The target was the pyridoxal phosphate homeostasis protein from Saprospirales: MTAEQQDNYEIIQREMTMAGARLIAISKTHPVEKIQAYYDLGHRDFGENRVAEFLEKQAVLPADINWHFIGHLQRNKVKELVGKIGLIHSVDSPRLLREINKQAVKADTQVEVLLQFHIAAEESKYGLTAKVAKEMLRDPELKLPGVRIKGVMGMATYTDIDEQIADEFQQLKDIFDELKSEFFADDPHFREISMGMSGDYPIALEKGSTMVRVGSLLFGNRNYG

The starting design was a minibinder of 63 residues: SELERGWERFAADYARLMAQDEEGRSRAQTLYLKFALEVAERYGKAQRFAVLYRERALARRLR

Computed backbone of the complex, before any changes:
């Protein structure tokens, strides 16, 4: 950890505290020594994109880390995360949500998740629409005793157009409010809006983000070595 | 105003660092983070967000 990286961490963390938001340190591709350095400063929220990499890191790092799974999650890897992951941000289909529930029930536990929505202009196979999410939640046959839905997640378009980024984050905020009002009005656990990364997190905070996902400002560029 | 004088000093240093190499651009980012935090603490959220959009516009012109 460079002095500059430590400065960045301390500044961003103070910004998070002032906004009432949490910083998720995105550790993908970085060695455990860099994660340990932020842990020693008191940081506990780390995010990983790949199941195998997460499992290897968790096995050797302190047990009180709050691990977040941020990357695309294949249904056949869900079992490996149950009982180990703290929060899955990337639940992008009803079928994935049902698989998480099934594996959590089999393990006699509960898994916390966010619903991932497609809000960017880029076409993607991944991410729910508000219509699909509402149809799923309105289904009277839907039983999810193994899952706690804590909020929503999304990513803005990669662009320099500030108004587009702000509008896309506003869209996610609106989806959150609609779901809260219709399905989670009396659920204090449904409160999270995971949006904003190194390049756009200040706009995300303005639009009501409760979790931001920062990698390069904390760890530098990806380590291919 | 005091804020505008602070912005002018920040912007001059930011532009100088952005004209350098990759390490200079990284230092510019840290300089911005420091300035933005100071604005938030002294002047509040509204001024912090105003500085956000000013910095993004400045960065686009320097690239």
């Amino acid at each position: 950890m460079t002095a500059e990286q430590q400065d960045n961490y301390e500044i961003i963390q103070r910004e998070m505290t002032m906004a009432g938001a949490r910083l998720i340190a995105i550790s993908k591709t970085h060695p455990v020594e860099k994660i340990q350095a932020y842990y020693d400063l008191g940081h506990r929220d780390f995010g990983e994109n790949r199941v195998a990499e997460f499992l290897e890191k968790q096995a050797v790092l302190p047990a009180d880390i709050n691990w977040h799974f941020i990357g695309h999650l294949q249904r056949n890897k869900v079992k490996e995360l149950v009982g180990k992951i703290g929060l899955i941000h990337s639940v992008d289909s009803p079928r994935l949500l049902r698989e998480i529930n099934k594996q959590a029930v089999k393990a006699d536990t509960q898994v916390e998740v966010l619903l991932q929505f497609h809000i960017a202009a880029e076409e993607s196979k991944y991410g729910l629409t508000a219509k699909v999410a509402k149809e799923m939640l309105r289904d009277p046959e839907l039983k999810l005793p193994g899952v706690r839905i804590k909020g929503v997640m999304g990513m803005a378009t990669y662009t320099d157009i500030d108004e587009q980024i702000a509008d896309e984050f506003q869209q996610l905020k609106d989806i959150f409010d609609e779901l809260k009002s219709e399905f989670f009005a009396d659920d204090p656990h449904f409160r999270e809006i995971s949006m904003g990364m190194s390049g756009d997190y200040p706009i995300a905070l303005e639009k009501g983000s409760t979790m931001v996902r920062v990698g390069s400002l904390l760890f530098g560029n990806r380590n291919y070595g | 105003s005091e804020l505008e004088r602070g912005w002018e000093r920040f912007a001059a240093d930011y532009a100088r660092l952005m004209a350098q190499d990759e390490e200079g651009r990284s230092r510019a980012q840290t300089l911005y983070l420091k300035f933005a935090l100071e604005v938030a603490e002294r002047y509040g959220k509204a001024q912090r967000f105003a500085v956000l959009y000013r910095e993004r516009a400045l960065a686009r012109r320097l690239r």

The site had two main parts. A helix near the target's N terminus, including Glu4, Asp7, Asn8, Ile11, Arg14, Glu15 and Met18, chiefly faced the binder's second helix. The binder's third helix covered the target's nonpolar Pro202 and Ile203 and its acidic Asp160, Asp162 and Glu206. All structures and binding effects described here, however plausible, were computed rather than measured.

The first design, Thr30Leu, scored below the start. In the binder's second helix, Thr30 had hydrogen bonded to the target's Glu4 and Asn8. The variant could not be placed reliably on the target, but leucine has no hydroxyl and probably suited this polar spot less well.

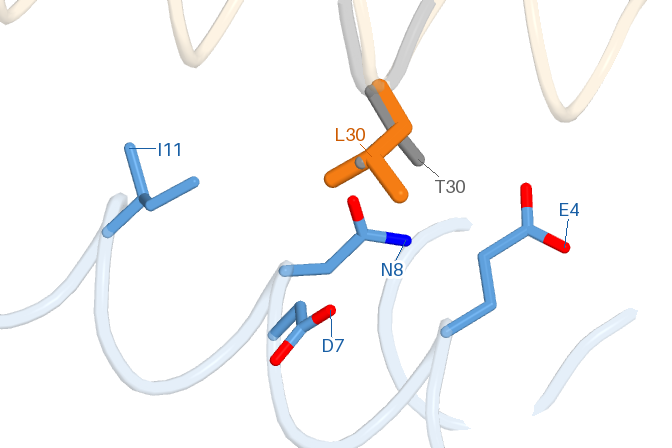
Thr30Leu is shown with the old side chain in gray, the new one in orange, and target residues Glu4, Asp7, Asn8 and Ile11 in blue. Throughout, dashed lines are the polar contacts of just the one model drawn; the discussion ignores those that don't recur across predictions.

Leu33Trp, a turn further along, was far inferior to the start by the score. Leu33 had nestled against the target's Asn8, Ile11 and Ile12. No dependable binding arrangement emerged with tryptophan, whose double ring may have been too bulky for the space between the helices.

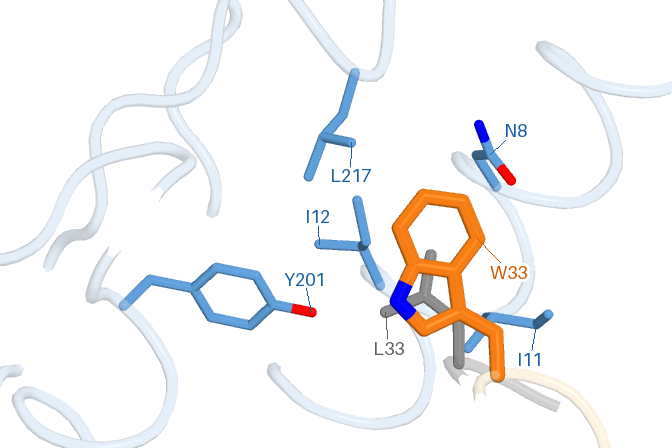
Leu33Trp is shown with target residues Asn8, Ile11, Ile12, Tyr201 and Leu217.

Leu33Phe was less likely to bind than the start, by the model. Its placement was also uncertain, leaving the fate of the leucine's contacts unknown. The smaller ring cost less than tryptophan had, which suggested that size and shape mattered here as well as hydrophobicity.

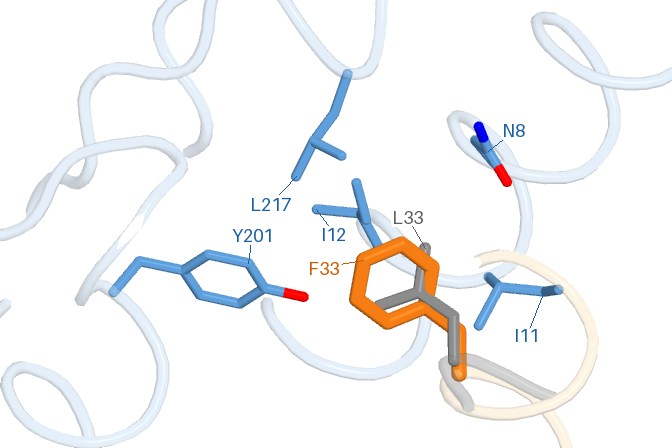
Leu33Phe appears among target residues Asn8, Ile11, Ile12, Tyr201 and Leu217.

Leu52Val, in the third helix, scored far above the start and was carried forward as the best design so far. Like leucine, valine lay against the target's Pro202 and Ile203. Nearby, binder Arg48 now reached target Pro202, binder Phe49 met target Leu205, and binder Arg56 gained a hydrogen bond to the backbone of target Thr159. The shorter side chain may have let the whole helix seat more closely.

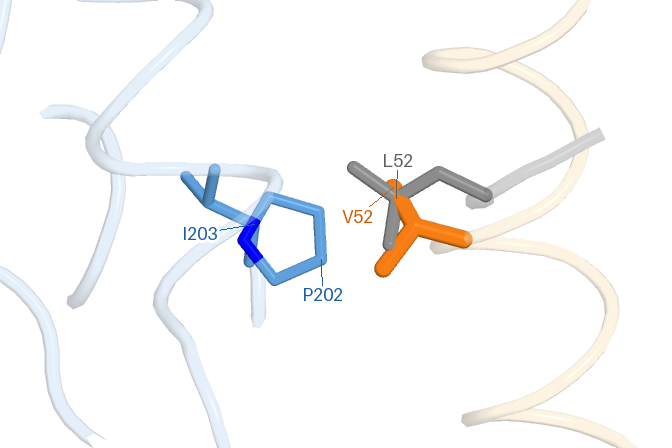
Leu52Val is shown beside target residues Pro202 and Ile203.

With Gln29Phe, in the second helix, the modelled interface deteriorated sharply from that of the Val52 design. Both side chains touched the target's Leu217, so the ring found no new partner. Meanwhile, binder Arg48 lost target Pro202, and binder Arg56 lost its bond to target Thr159. Accommodating the ring may have disturbed the seating of the third helix.

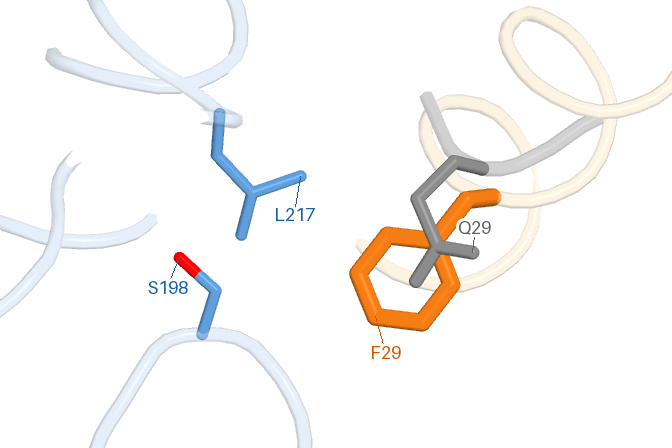
Gln29Phe is shown with target residues Ser198 and Leu217.

Tyr53Trp scored far below the best design so far. From the third helix, Tyr53 had rested against the target's Asp162 and Ile203 and hydrogen bonded to its Glu206. Tryptophan kept Asp162 and touched target Glu163, but gave up Ile203 and the hydrogen bond. Binder Thr30, Leu33 and Phe49 also lost contacts, although binder Arg27 reached target Glu4. Tyrosine's smaller ring and hydroxyl apparently matched this partly nonpolar, partly acidic surface better.

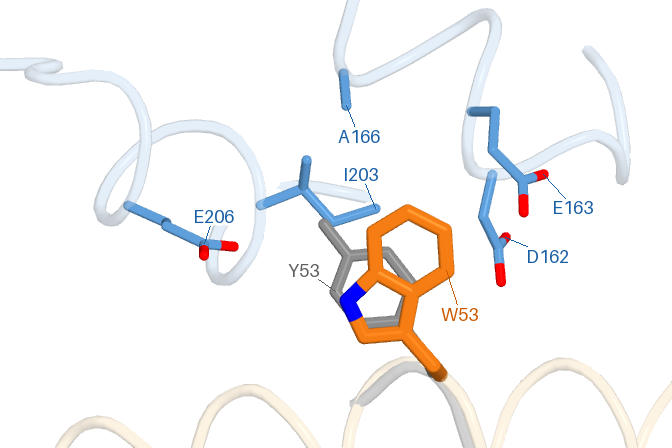
Tyr53Trp appears with target residues Asp162, Glu163, Ala166, Ile203 and Glu206.

By the model, Glu22Met made binding far less likely than for the Val52 design. Glu22, early in the second helix, had only grazed the target's Asn221, and the variant could not be positioned with confidence. So faint a contact did not explain so large a loss.

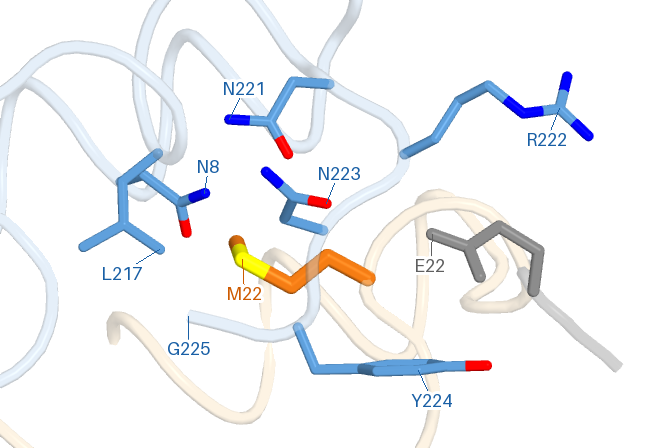
Glu22Met is laid onto the earlier design's pose, with target residues Asn8, Leu217 and Asn221 through Gly225.

Arg25Gln scored about level with the best design so far and was not kept. Neither side chain made a lasting contact with the target from this position in the second helix, so the positive charge appeared dispensable.

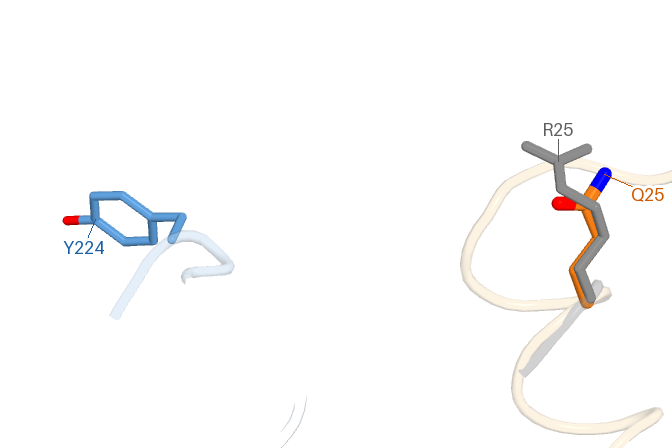
Arg25Gln is shown with target residue Tyr224.

Ala40Leu was superior to the Val52 design by the score, and the best design so far now carried both substitutions. Late in the second helix, alanine had scarcely reached the target's Met18. Leucine lay against both Met18 and target Glu15, probably covering nonpolar surface that a methyl group had left open. Even a charged residue such as glutamate offers methylene groups for this kind of contact.

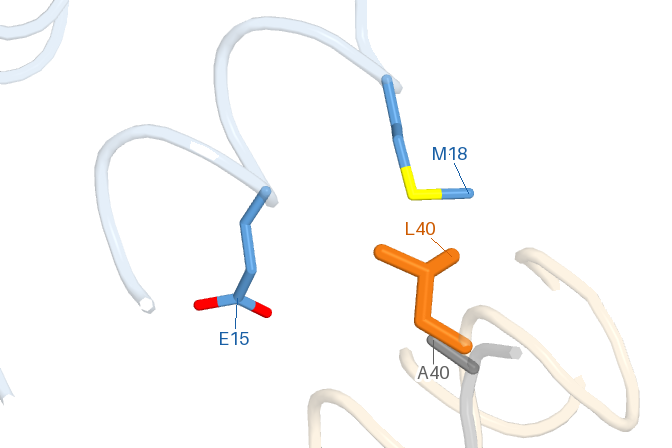
Ala40Leu is shown beside target residues Glu15 and Met18.

Arg56Pro fell far below this new best. In the third helix, Arg56 had formed a salt bridge with the target's Asp162 and hydrogen bonds to its backbone at Thr159 and Gly199. Proline touched only target Asp160, and the binder's Arg60 and Arg63 lost their hydrogen bond and salt bridge, respectively, to that residue. Besides removing the charge, proline lacks a backbone amide hydrogen and may have distorted the end of the helix.

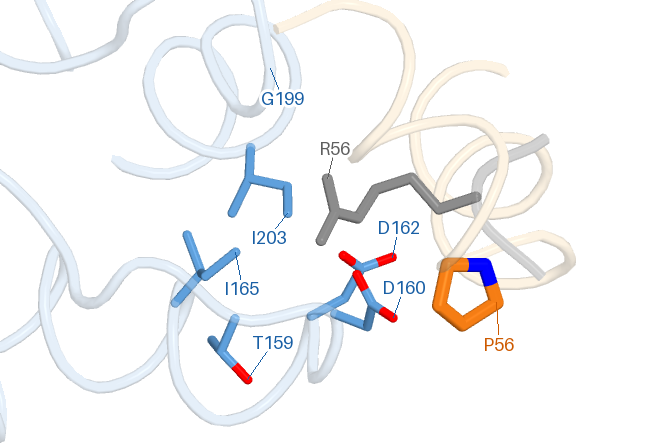
Arg56Pro appears with target residues Thr159, Asp160, Asp162, Ile165, Gly199 and Ile203.

Arg48Val was far inferior by the score to the best design so far. Early in the third helix, Arg48 had spanned both parts of the site, forming a salt bridge with target Glu15 while touching target Pro202. Valine held neither and was presumably too short to cross the gap.

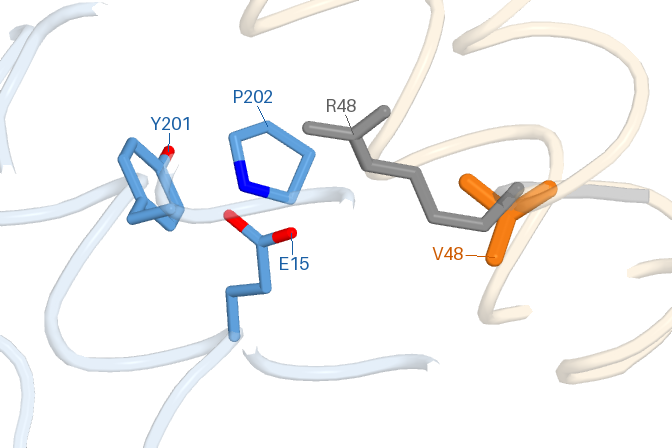
Arg48Val is shown with target residues Glu15, Tyr201 and Pro202.

With Arg48Tyr, the modelled interface improved over the best design so far, and the substitution was retained alongside Leu40 and Val52. Tyrosine replaced the salt bridge with a hydrogen bond to target Glu15 and lay against both Glu15 and target Pro202. Contacts elsewhere on the third helix shifted much as they had with valine, so the difference probably arose at position 48 itself. Reaching both partners seemed to matter more than carrying a charge.

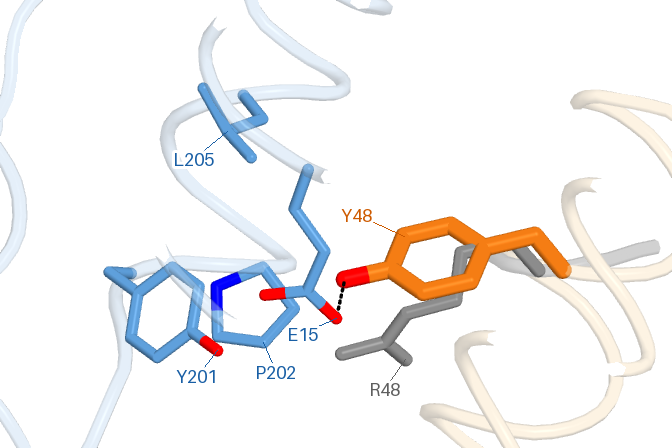
Arg48Tyr is shown with target residues Glu15, Tyr201, Pro202 and Leu205.

Arg60Val was about as likely to bind as the Tyr48 design, by the model, and was not adopted. Near the end of the third helix, Arg60 had formed a salt bridge with target Asp162 and a hydrogen bond to the backbone of target Asp160. Valine merely leaned against Asp160. The lost bonds may have mattered little because binder Arg56 and Arg63 still paired with those aspartates.

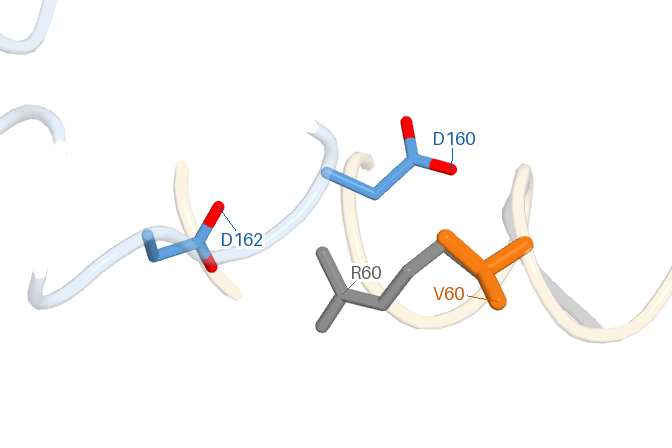
Arg60Val appears beside target residues Asp160 and Asp162.

Ser26Gly left the score essentially unchanged from the best design so far, and serine stayed. This second-helix residue had hydrogen bonded to target Glu4, which glycine only brushed. The bond apparently added little, as is common where water can substitute for a partner.

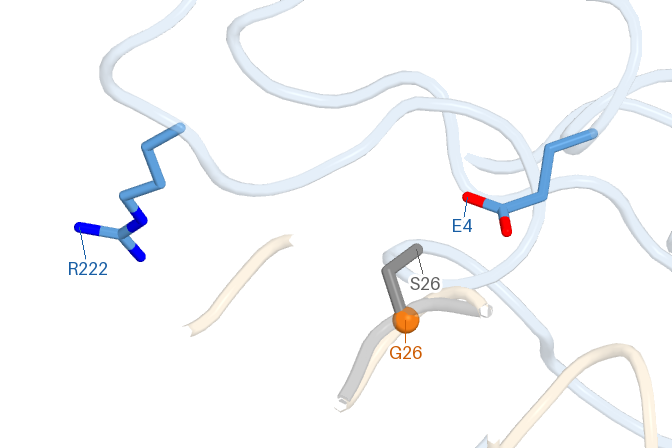
Ser26Gly is shown with target residues Glu4 and Arg222.

Glu22Asn scored on a par with the best design so far and was not carried forward. In this background, neither glutamate nor asparagine engaged the target consistently. Loss of charge alone was therefore an unlikely explanation for the earlier result with methionine.

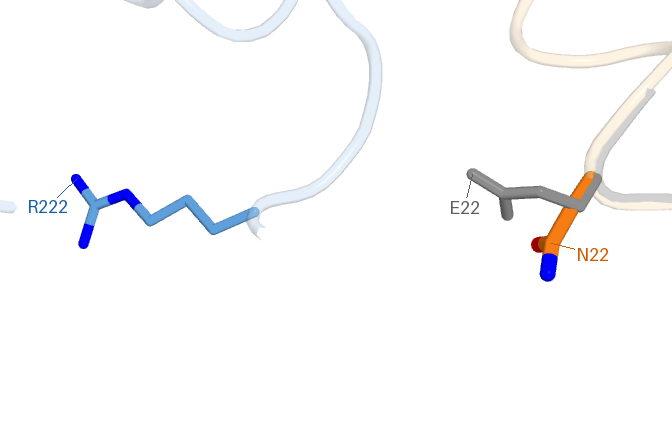
Glu22Asn is shown with target residue Arg222.

The best design overall combined Ala40Leu, Arg48Tyr and Leu52Val. It scored far above the start, and its interface was predicted with confidence. Its sequence was: SELERGWERFAADYARLMAQDEEGRSRAQTLYLKFALEVLERYGKAQYFAVVYRERALARRLR

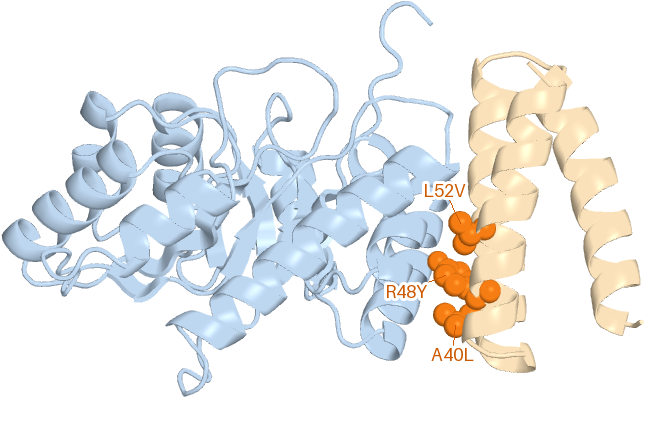
The whole final complex is shown with the target in pale blue, the binder in pale orange, and the side chains that differ from the start as orange spheres.

Along the target's N-terminal helix, the predictions favored aliphatic binder side chains flanked by polar ones: leucine at 33 against Ile11, leucine at 40 against Glu15 and Met18, and threonine at 30 beside Glu4 and Asn8. Binder Leu37 and the salt bridges from binder Lys34 and Glu41 to target Asp7 and Arg14 completed this face, though they were never varied.

On the binder's third helix, the predictions favored a compact valine at 52 over target Pro202, tyrosines at 48 and 53 that combined nonpolar contact with hydrogen bonds to target Glu15 and Glu206, and arginine at 56 against target Asp162. Binder positions 25, 26 and 60 tolerated the substitutions tried. The changes to avoid, by the model, were aromatic rings at 29 or 33, leucine at 30, methionine at 22, a short side chain at 48, tryptophan at 53 and proline at 56.